The target was Trypsin/subtilisin inhibitor-like, from Chenopodioideae.

Target sequence: MGFPPCTNPRKCQDSACCTQGKKCEWPELLGKHADVAKRIIERDDPQVTVLIQSKDSMNNFNYEFCCNRVIIFAYHGVVDIPYPQVG

Starting nanobody, numbered sequentially along the chain: EVQLVESGGGLVQAGGSLRLFCAASGFTISDYEFAWLRQAPGKRREWVALIKTSGSTYYADSVKDRFTISRDNAKNTVSLQMNSLKPEDTAIYFCARIKIGGQYLWGQGTQVTVSS

Predicted complex (target, then binder):
């Protein structure tokens, strides 16, 4: 899977800053299969890169905040918290 | 010190109800989203419910229409009302503050045991 360089030119601290009022989060996708969720997000925002990150516990993750990315955290292939959002 | 403390767990018969509380200290809950999660013995953790700052709520299919998450910004607490309890709801329940990038704050949990 390709991964474009992280972009955050406005130094945003939240998803809404990145999209300037456009849809930036998908809490409604909690519980859906991750592959279905990925297709929905790609349709809703074709400019972001959507990544599926498998998780096995309530781990804290330290990712650089990126306005060009949505991470789907998947537990056994199903969208889990934190719900998908730009960042 | 920033903390979440869960309470309200206990032993309850199947079909009964229980209300869990999550008290926040060291920060104001109004700007944060919260989840309840649970972990049964020998099983992996699962998400139960989510409440957003807007008040919008989301639930796992296994608890939908039986559990209600709510927040009380004045009391700085988050709650989980659990109705029609089943033995499979037996677990340690955790309240979690959610942050972008997978950062959580959570408490030590409160035990719920549902007898048949």
């Amino acid at each position: 899977m390709g991964f474009p360089p992280c972009t955050n030119p406005r130094k945003c601290q939240d998803s809404a800053c990145c999209t300037q009022g456009k849809k930036c989060e998908w809490p409604e996708l909690l519980g859906k299969h991750a592959d279905v969720a990925k297709r929905i997000i790609e349709r809703d925002d074709p400019q972001v890169t959507v990544l599926i990150q498998s998780k096995d516990s309530m781990n804290n993750f330290n990712y650089e905040f990126c306005c060009n990315r949505v991470i789907i955290f998947a537990y056994h292939g199903v969208v889990d918290i934190p719900y998908p959002q730009v960042g | 010190e920033v903390q979440l403390v869960e309470s309200g767990g206990g032993l309850v018969q199947a079909g009964g109800s229980l209300r869990l509380f999550c008290a926040a200290s060291g920060f104001t809950i109004s700007d944060y989203e919260f989840a309840w999660l649970r972990q049964a013995p020998g099983k992996r953790r699962e998400w139960v419910a989510l409440i957003k700052t807007s008040g919008s709520t989301y639930y796992a299919d296994s608890v939908k229409d039986r559990f209600t998450i709510s927040r009380d910004n004045a009391k700085n607490t988050v709650s989980l009302q659990m109705n029609s309890l089943k033995p499979e709801d037996t677990a340690i329940y955790f309240c979690a503050r959610i942050k972008i990038g997978g950062q959580y704050l959570w408490g030590q949990g409160t035990q719920v045991t549902v007898s048949s």

All structures and outcomes here were computed rather than measured, so every statement about binding is a prediction.

## Round 1: Y104N

Tyr104, in the binder's CDR3, hydrogen-bonded to the target's Lys55, Asn60 and Ile81 and lay against Met58, Asn59 and Ile81. The asparagine variant was expected to be a stronger binder and became the parent sequence.

Asn104 only grazed the target's Ile81 and Pro82, while binder Trp106 gained contact with Ile81. The lost bonds did not explain the improvement; perhaps a smaller side chain let its neighbors settle better.

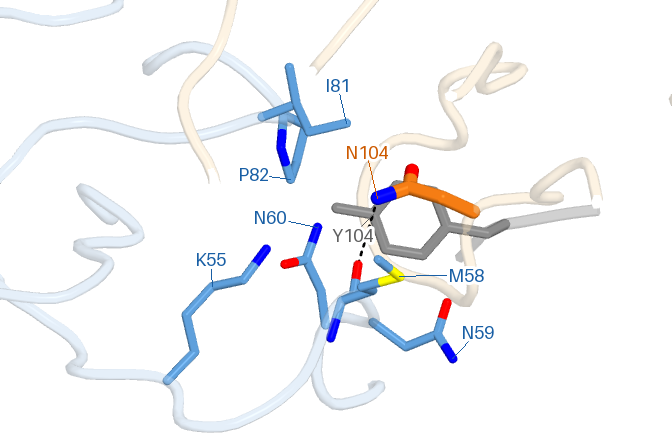
Y104N with target Lys55, Met58, Asn59, Asn60, Ile81 and Pro82, showing the old side chain in gray, the new in orange and target residues in blue. Throughout, dashed lines are the polar contacts of just the one model drawn; some don't hold up in repeat predictions, and the text doesn't count them.

## Round 2: L50I/A96L

The binder's Leu50, in CDR2, rested against target Leu30 and Tyr83, while Ala96 in CDR3 brushed Ile81. Together, the mutations were computed to be strongly unfavorable.

Both new residues touched Ile81, but position 50 lost Leu30, and binder Ile98 lost Ile81. Crowding around Ile81 was a possible cause, though neither mutation could be blamed alone.

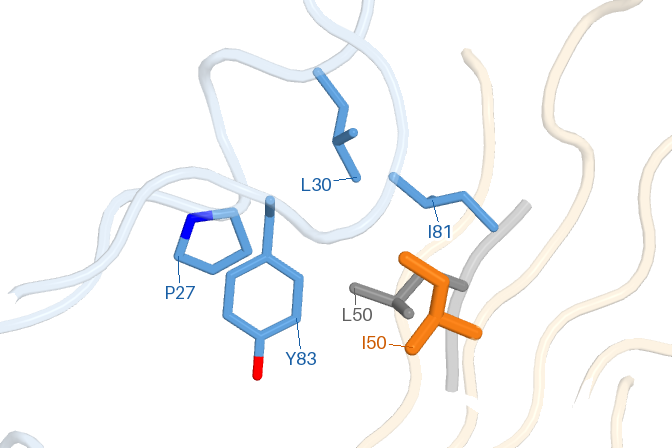
L50I with target Pro27, Leu30, Ile81 and Tyr83.

## Round 3: Y58K

Tyr58 in the binder's CDR2 lay against the target's Pro27 and Glu28. With lysine there, the nanobody was expected to be a much weaker binder.

Lys58 kept Pro27 and formed a salt bridge with target Glu25, but it lost Glu28, and binder Leu50 lost Leu30. An exposed salt bridge probably could not replace the broad surface of an aromatic ring.

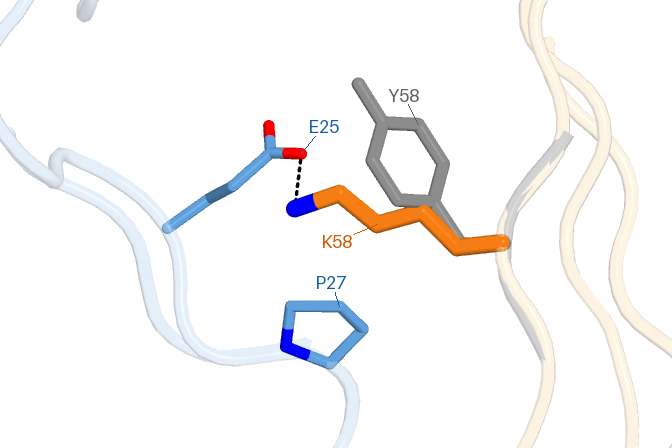
Y58K with target Glu25 and Pro27, the old binder overlaid on the new pose.

## Round 4: E33Q

The binder's Glu33, in CDR1, hydrogen-bonded to target Tyr83 and leaned against it. Changing it to glutamine was computed to be unfavorable.

Gln33 preserved both interactions, although binder Tyr58 lost contact with target Glu28. The missing charge may have mattered, since a carboxylate generally accepts a hydrogen bond from tyrosine more strongly than an amide does.

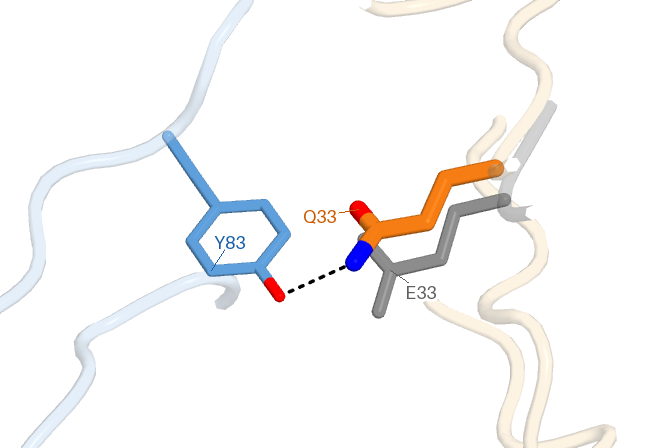
E33Q with target Tyr83.

## Round 5: L50Q

Glutamine replaced the binder's Leu50, which contacted target Leu30 and Tyr83. A far weaker binder was expected.

The complex could not be modelled reliably, leaving no new contacts to interpret. A polar amide plausibly suited this hydrophobic patch poorly.

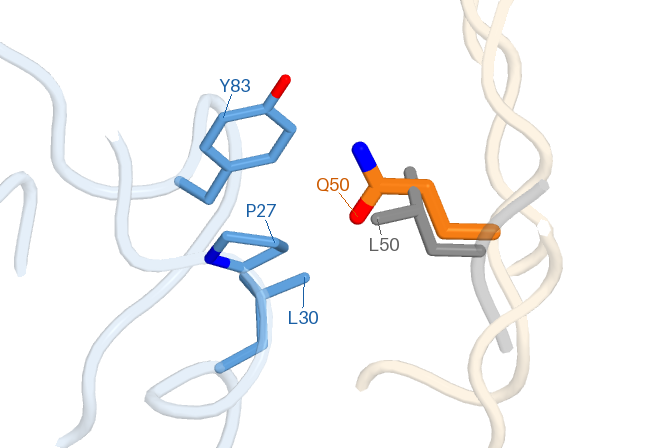
L50Q with target Pro27, Leu30 and Tyr83.

## Round 6: A35G

Ala35, in the binder's CDR1, made glancing contact with target Ile81. Removing its methyl group was computed to be unfavorable.

Gly35 had no persistent contact with the target. The mutation may have left a small cavity or loosened the binder's backbone.

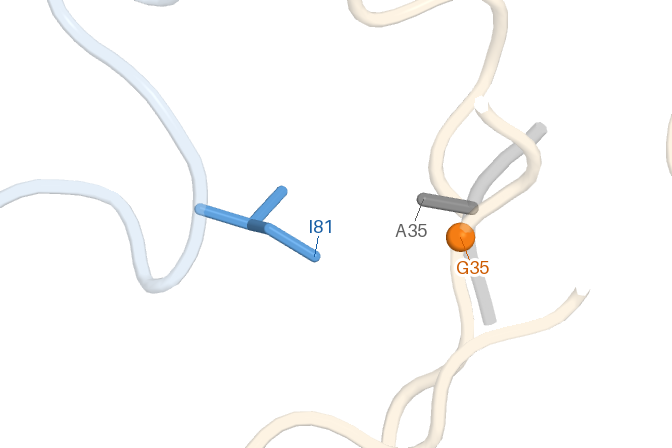
A35G with target Ile81.

## Round 7: E33D

Aspartate shortened the binder's Glu33, which bonded to and lay against target Tyr83. The mutation was computed to be about neutral, and the parent sequence stayed.

Asp33 kept the hydrogen bond but gave up the packing. Together with the glutamine result, this suggested that charge mattered more than length here.

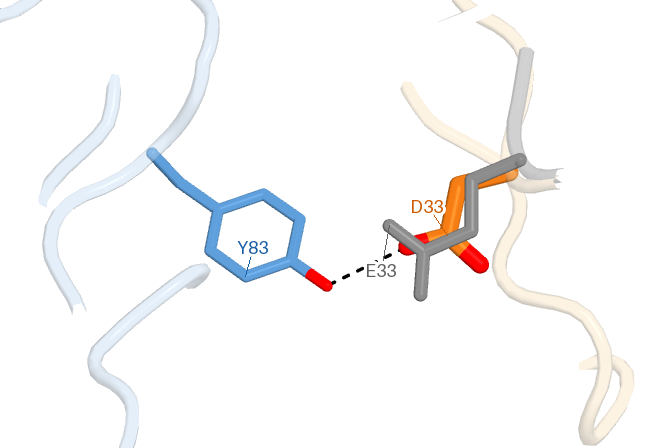
E33D with target Tyr83.

## Round 8: I100R/Q103N

In the binder's CDR3, Ile100 sat against target Pro82 and Gln85, and Gln103 lightly touched Asn60. The double mutant was expected to be a stronger binder and was carried forward.

Arg100 reached the target's Tyr63 and Phe65 and hydrogen-bonded to the backbone of Glu64 and Gly87, despite the nearby positive charge of target Arg69. Asn103 still only skimmed Asn60. Arginine suits a site that offers both aromatic rings and backbone oxygens, but its contribution was not tested separately.

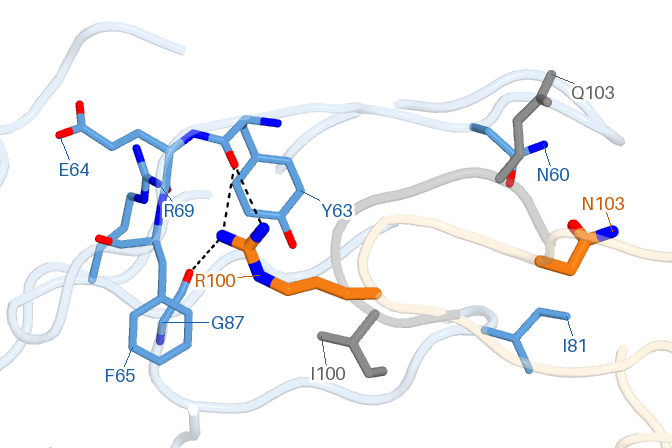
I100R/Q103N with target Asn60, Tyr63, Glu64, Phe65, Arg69, Ile81 and Gly87.

## Round 9: K99A

The binder's Lys99, in CDR3, had only marginal contact with target Pro82. Trimming it to alanine left the predicted binding essentially unchanged, and the mutation was not kept.

Ala99 grazed Pro82 too. Binder Arg100 lost its packing with target Tyr63 but also moved away from Arg69. The lysine side chain apparently contributed little.

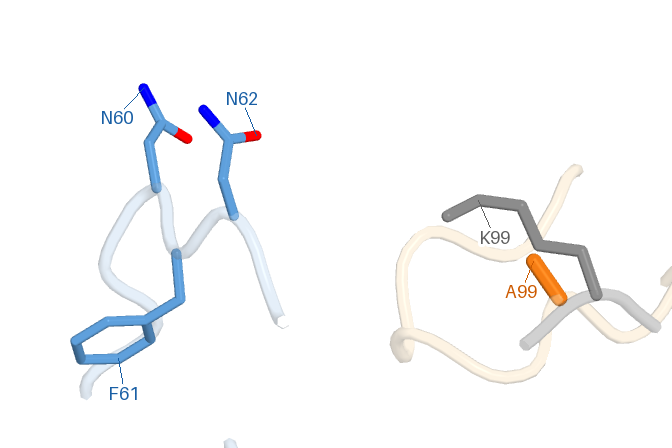
K99A with target Asn60, Phe61 and Asn62.

## Round 10: G101D

Gly101 in the binder's CDR3 formed a backbone-to-backbone hydrogen bond with target Phe61. Aspartate here was computed to be favorable, giving a new parent sequence.

Asp101 traded that bond for contact with target Tyr63. Binder Arg100 gained hydrogen bonds to target Ser15, Tyr63 and Gln85, released the Gly87 backbone and moved clear of Arg69. The benefit probably came partly from positioning the neighboring arginine better.

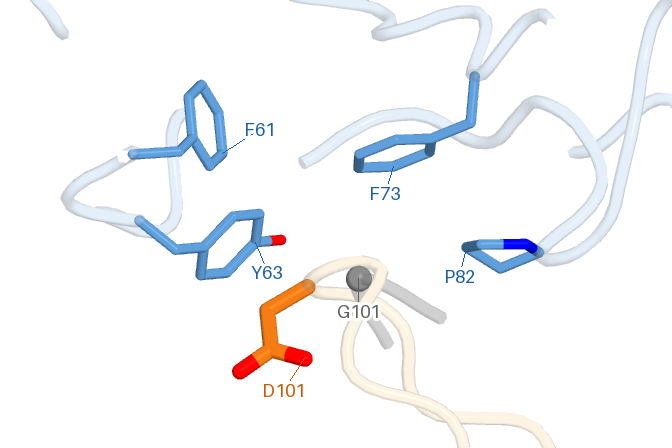
G101D with target Phe61, Tyr63, Phe73 and Pro82.

## Round 11: I98V

The binder's Ile98, in CDR3, nestled against target Ile81 and Pro82. The valine variant was expected to bind about as well, and the parent sequence was retained.

Val98 kept both contacts, suggesting that either branched hydrophobic side chain could cover this spot.

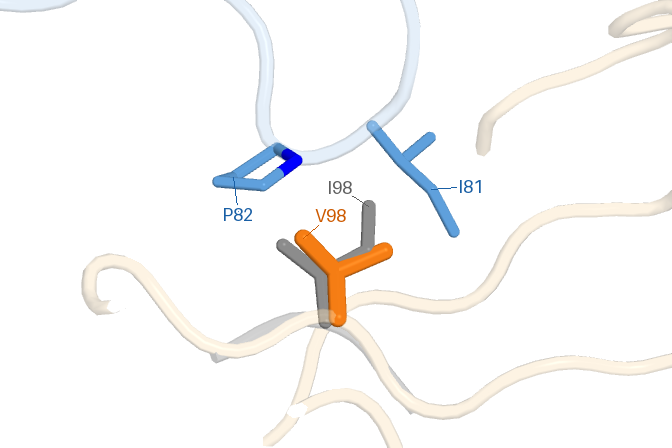
I98V with target Ile81 and Pro82.

## Round 12: G102F

Gly102, in the binder's CDR3, lay just within reach of target Lys55, Phe73 and Pro82. Introducing phenylalanine gave what was expected to be a weaker binder.

Phe102 merely brushed target Asn60. Binder Arg100 lost its bonds to Ser15 and the Val86 backbone, and Asp101 lost Tyr63. The loop may have needed glycine's small size or flexibility to present those residues.

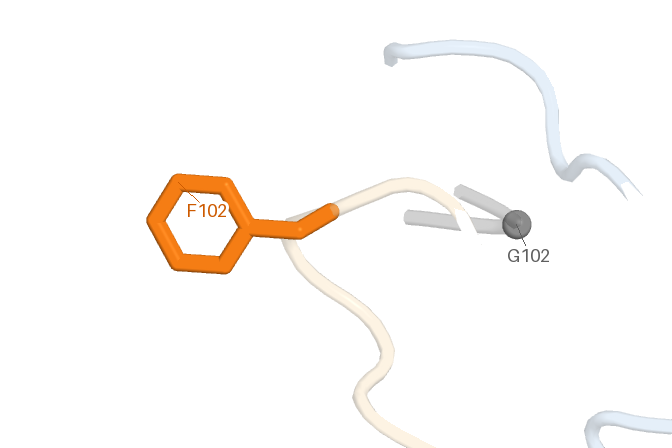
G102F, with the old binder overlaid on the new pose and no target residue close enough to draw.

## Round 13: K99D/N104F

In the binder's CDR3, Lys99 skimmed target Pro82 and Asn104 by now rested against Ile81. This pair of mutations was computed to be highly unfavorable.

Asp99 remained peripheral and Phe104 touched both Ile81 and Pro82, but binder Arg100 lost its hold on target Ser15 and Tyr63. The charge reversal, the restored aromatic bulk or both could have displaced the loop.

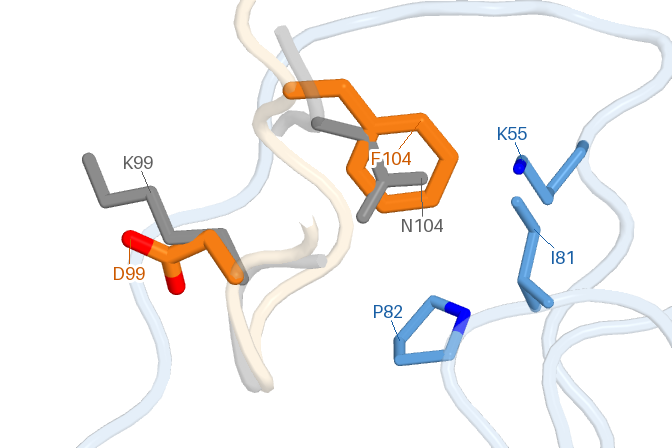
K99D/N104F with target Lys55, Ile81 and Pro82.

## Round 14: K99A

Alanine again replaced the binder's Lys99, at the edge of target Pro82, now with Asp101 present. The computed effect was negligible, so lysine stayed.

Ala99 made the same faint contact, further evidence that the long, positive side chain was dispensable.

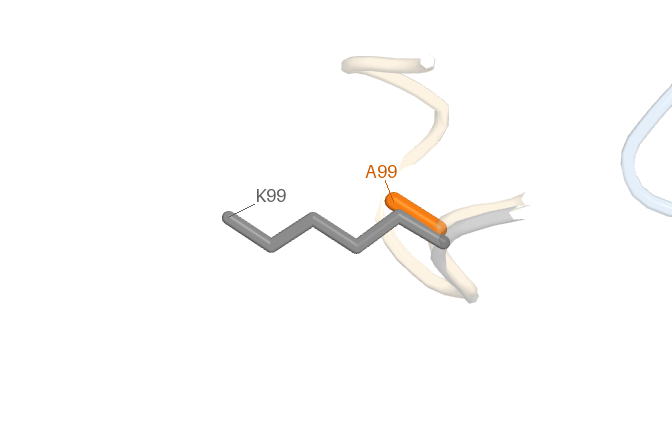
K99A, with no target residue near enough to draw.

## Round 15: E33D/I98V

These mutations shortened both the binder's Glu33, which bonded to and lay against target Tyr83, and its Ile98, which covered Ile81 and Pro82. The variant was expected to be neither a stronger nor a weaker binder and was not adopted.

Asp33 kept only the hydrogen bond and Val98 kept both contacts, while binder Lys52 lost its bond to Tyr83. The preserved charge and hydrophobic cover apparently sufficed.

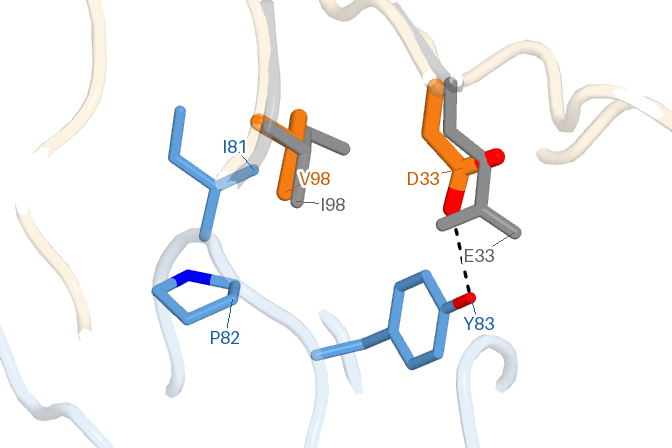
E33D/I98V with target Ile81, Pro82 and Tyr83.

## Round 16: E33D

The binder's Glu33, still bonded to and touching target Tyr83, was changed to aspartate alone, this time with the remodelled CDR3. Once more the mutation was computed to be roughly neutral, and the parent sequence stood.

Asp33 held its hydrogen bond without the packing, and binder Lys52 again lost its bond to Tyr83, suggesting that the lysine's bond was not essential.

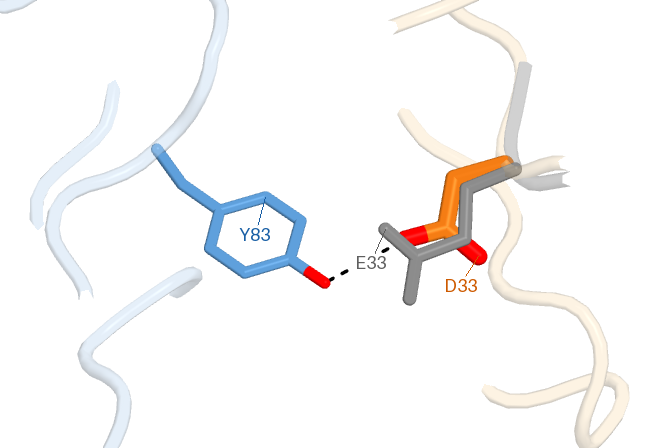
E33D with target Tyr83.

## The resulting design

The best design carried Y104N/I100R/Q103N/G101D. It had a confidently modelled interface and was expected to be a much stronger binder than the starting nanobody.

Final sequence: EVQLVESGGGLVQAGGSLRLFCAASGFTISDYEFAWLRQAPGKRREWVALIKTSGSTYYADSVKDRFTISRDNAKNTVSLQMNSLKPEDTAIYFCARIKRDGNNLWGQGTQVTVSS

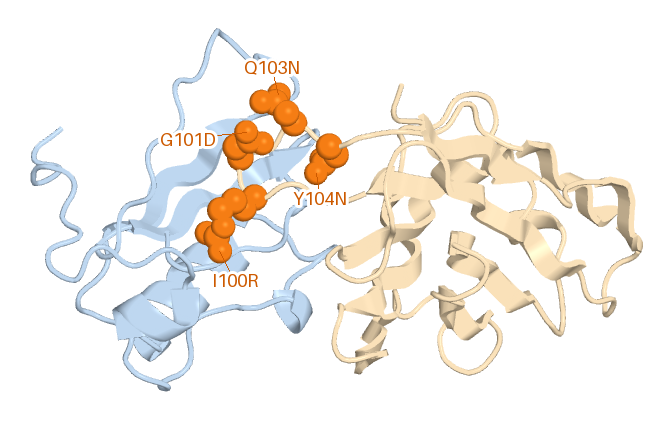
The final complex, with the target in pale blue, the binder in pale orange and side chains that differ from the start as orange spheres.

The predictions favored hydrophobic cover for the target's Leu30, Ile81, Pro82 and Tyr83, supplied by binder Leu50, Ala35 and isoleucine or valine at 98, alongside the untested framework residues Leu37, Trp47 and Trp106. They also favored an acidic residue at binder position 33 to bond with target Tyr83, and tyrosine over lysine at 58 against target Pro27 and Glu28.

In CDR3, the preferred arrangement was Arg100 reaching the target's Ser15, Tyr63, Phe65, Gln85 and Val86, supported by Asp101, a glycine at 102 and the small, polar Asn104. Position 99 tolerated lysine or alanine.

The predictions argued against a polar residue at binder position 50, losing the charge at 33, glycine at 35, and aromatic bulk at 102 or 104. L50I/A96L and K99D/N104F were disfavored as pairs, even though both added hydrophobic contact with the target.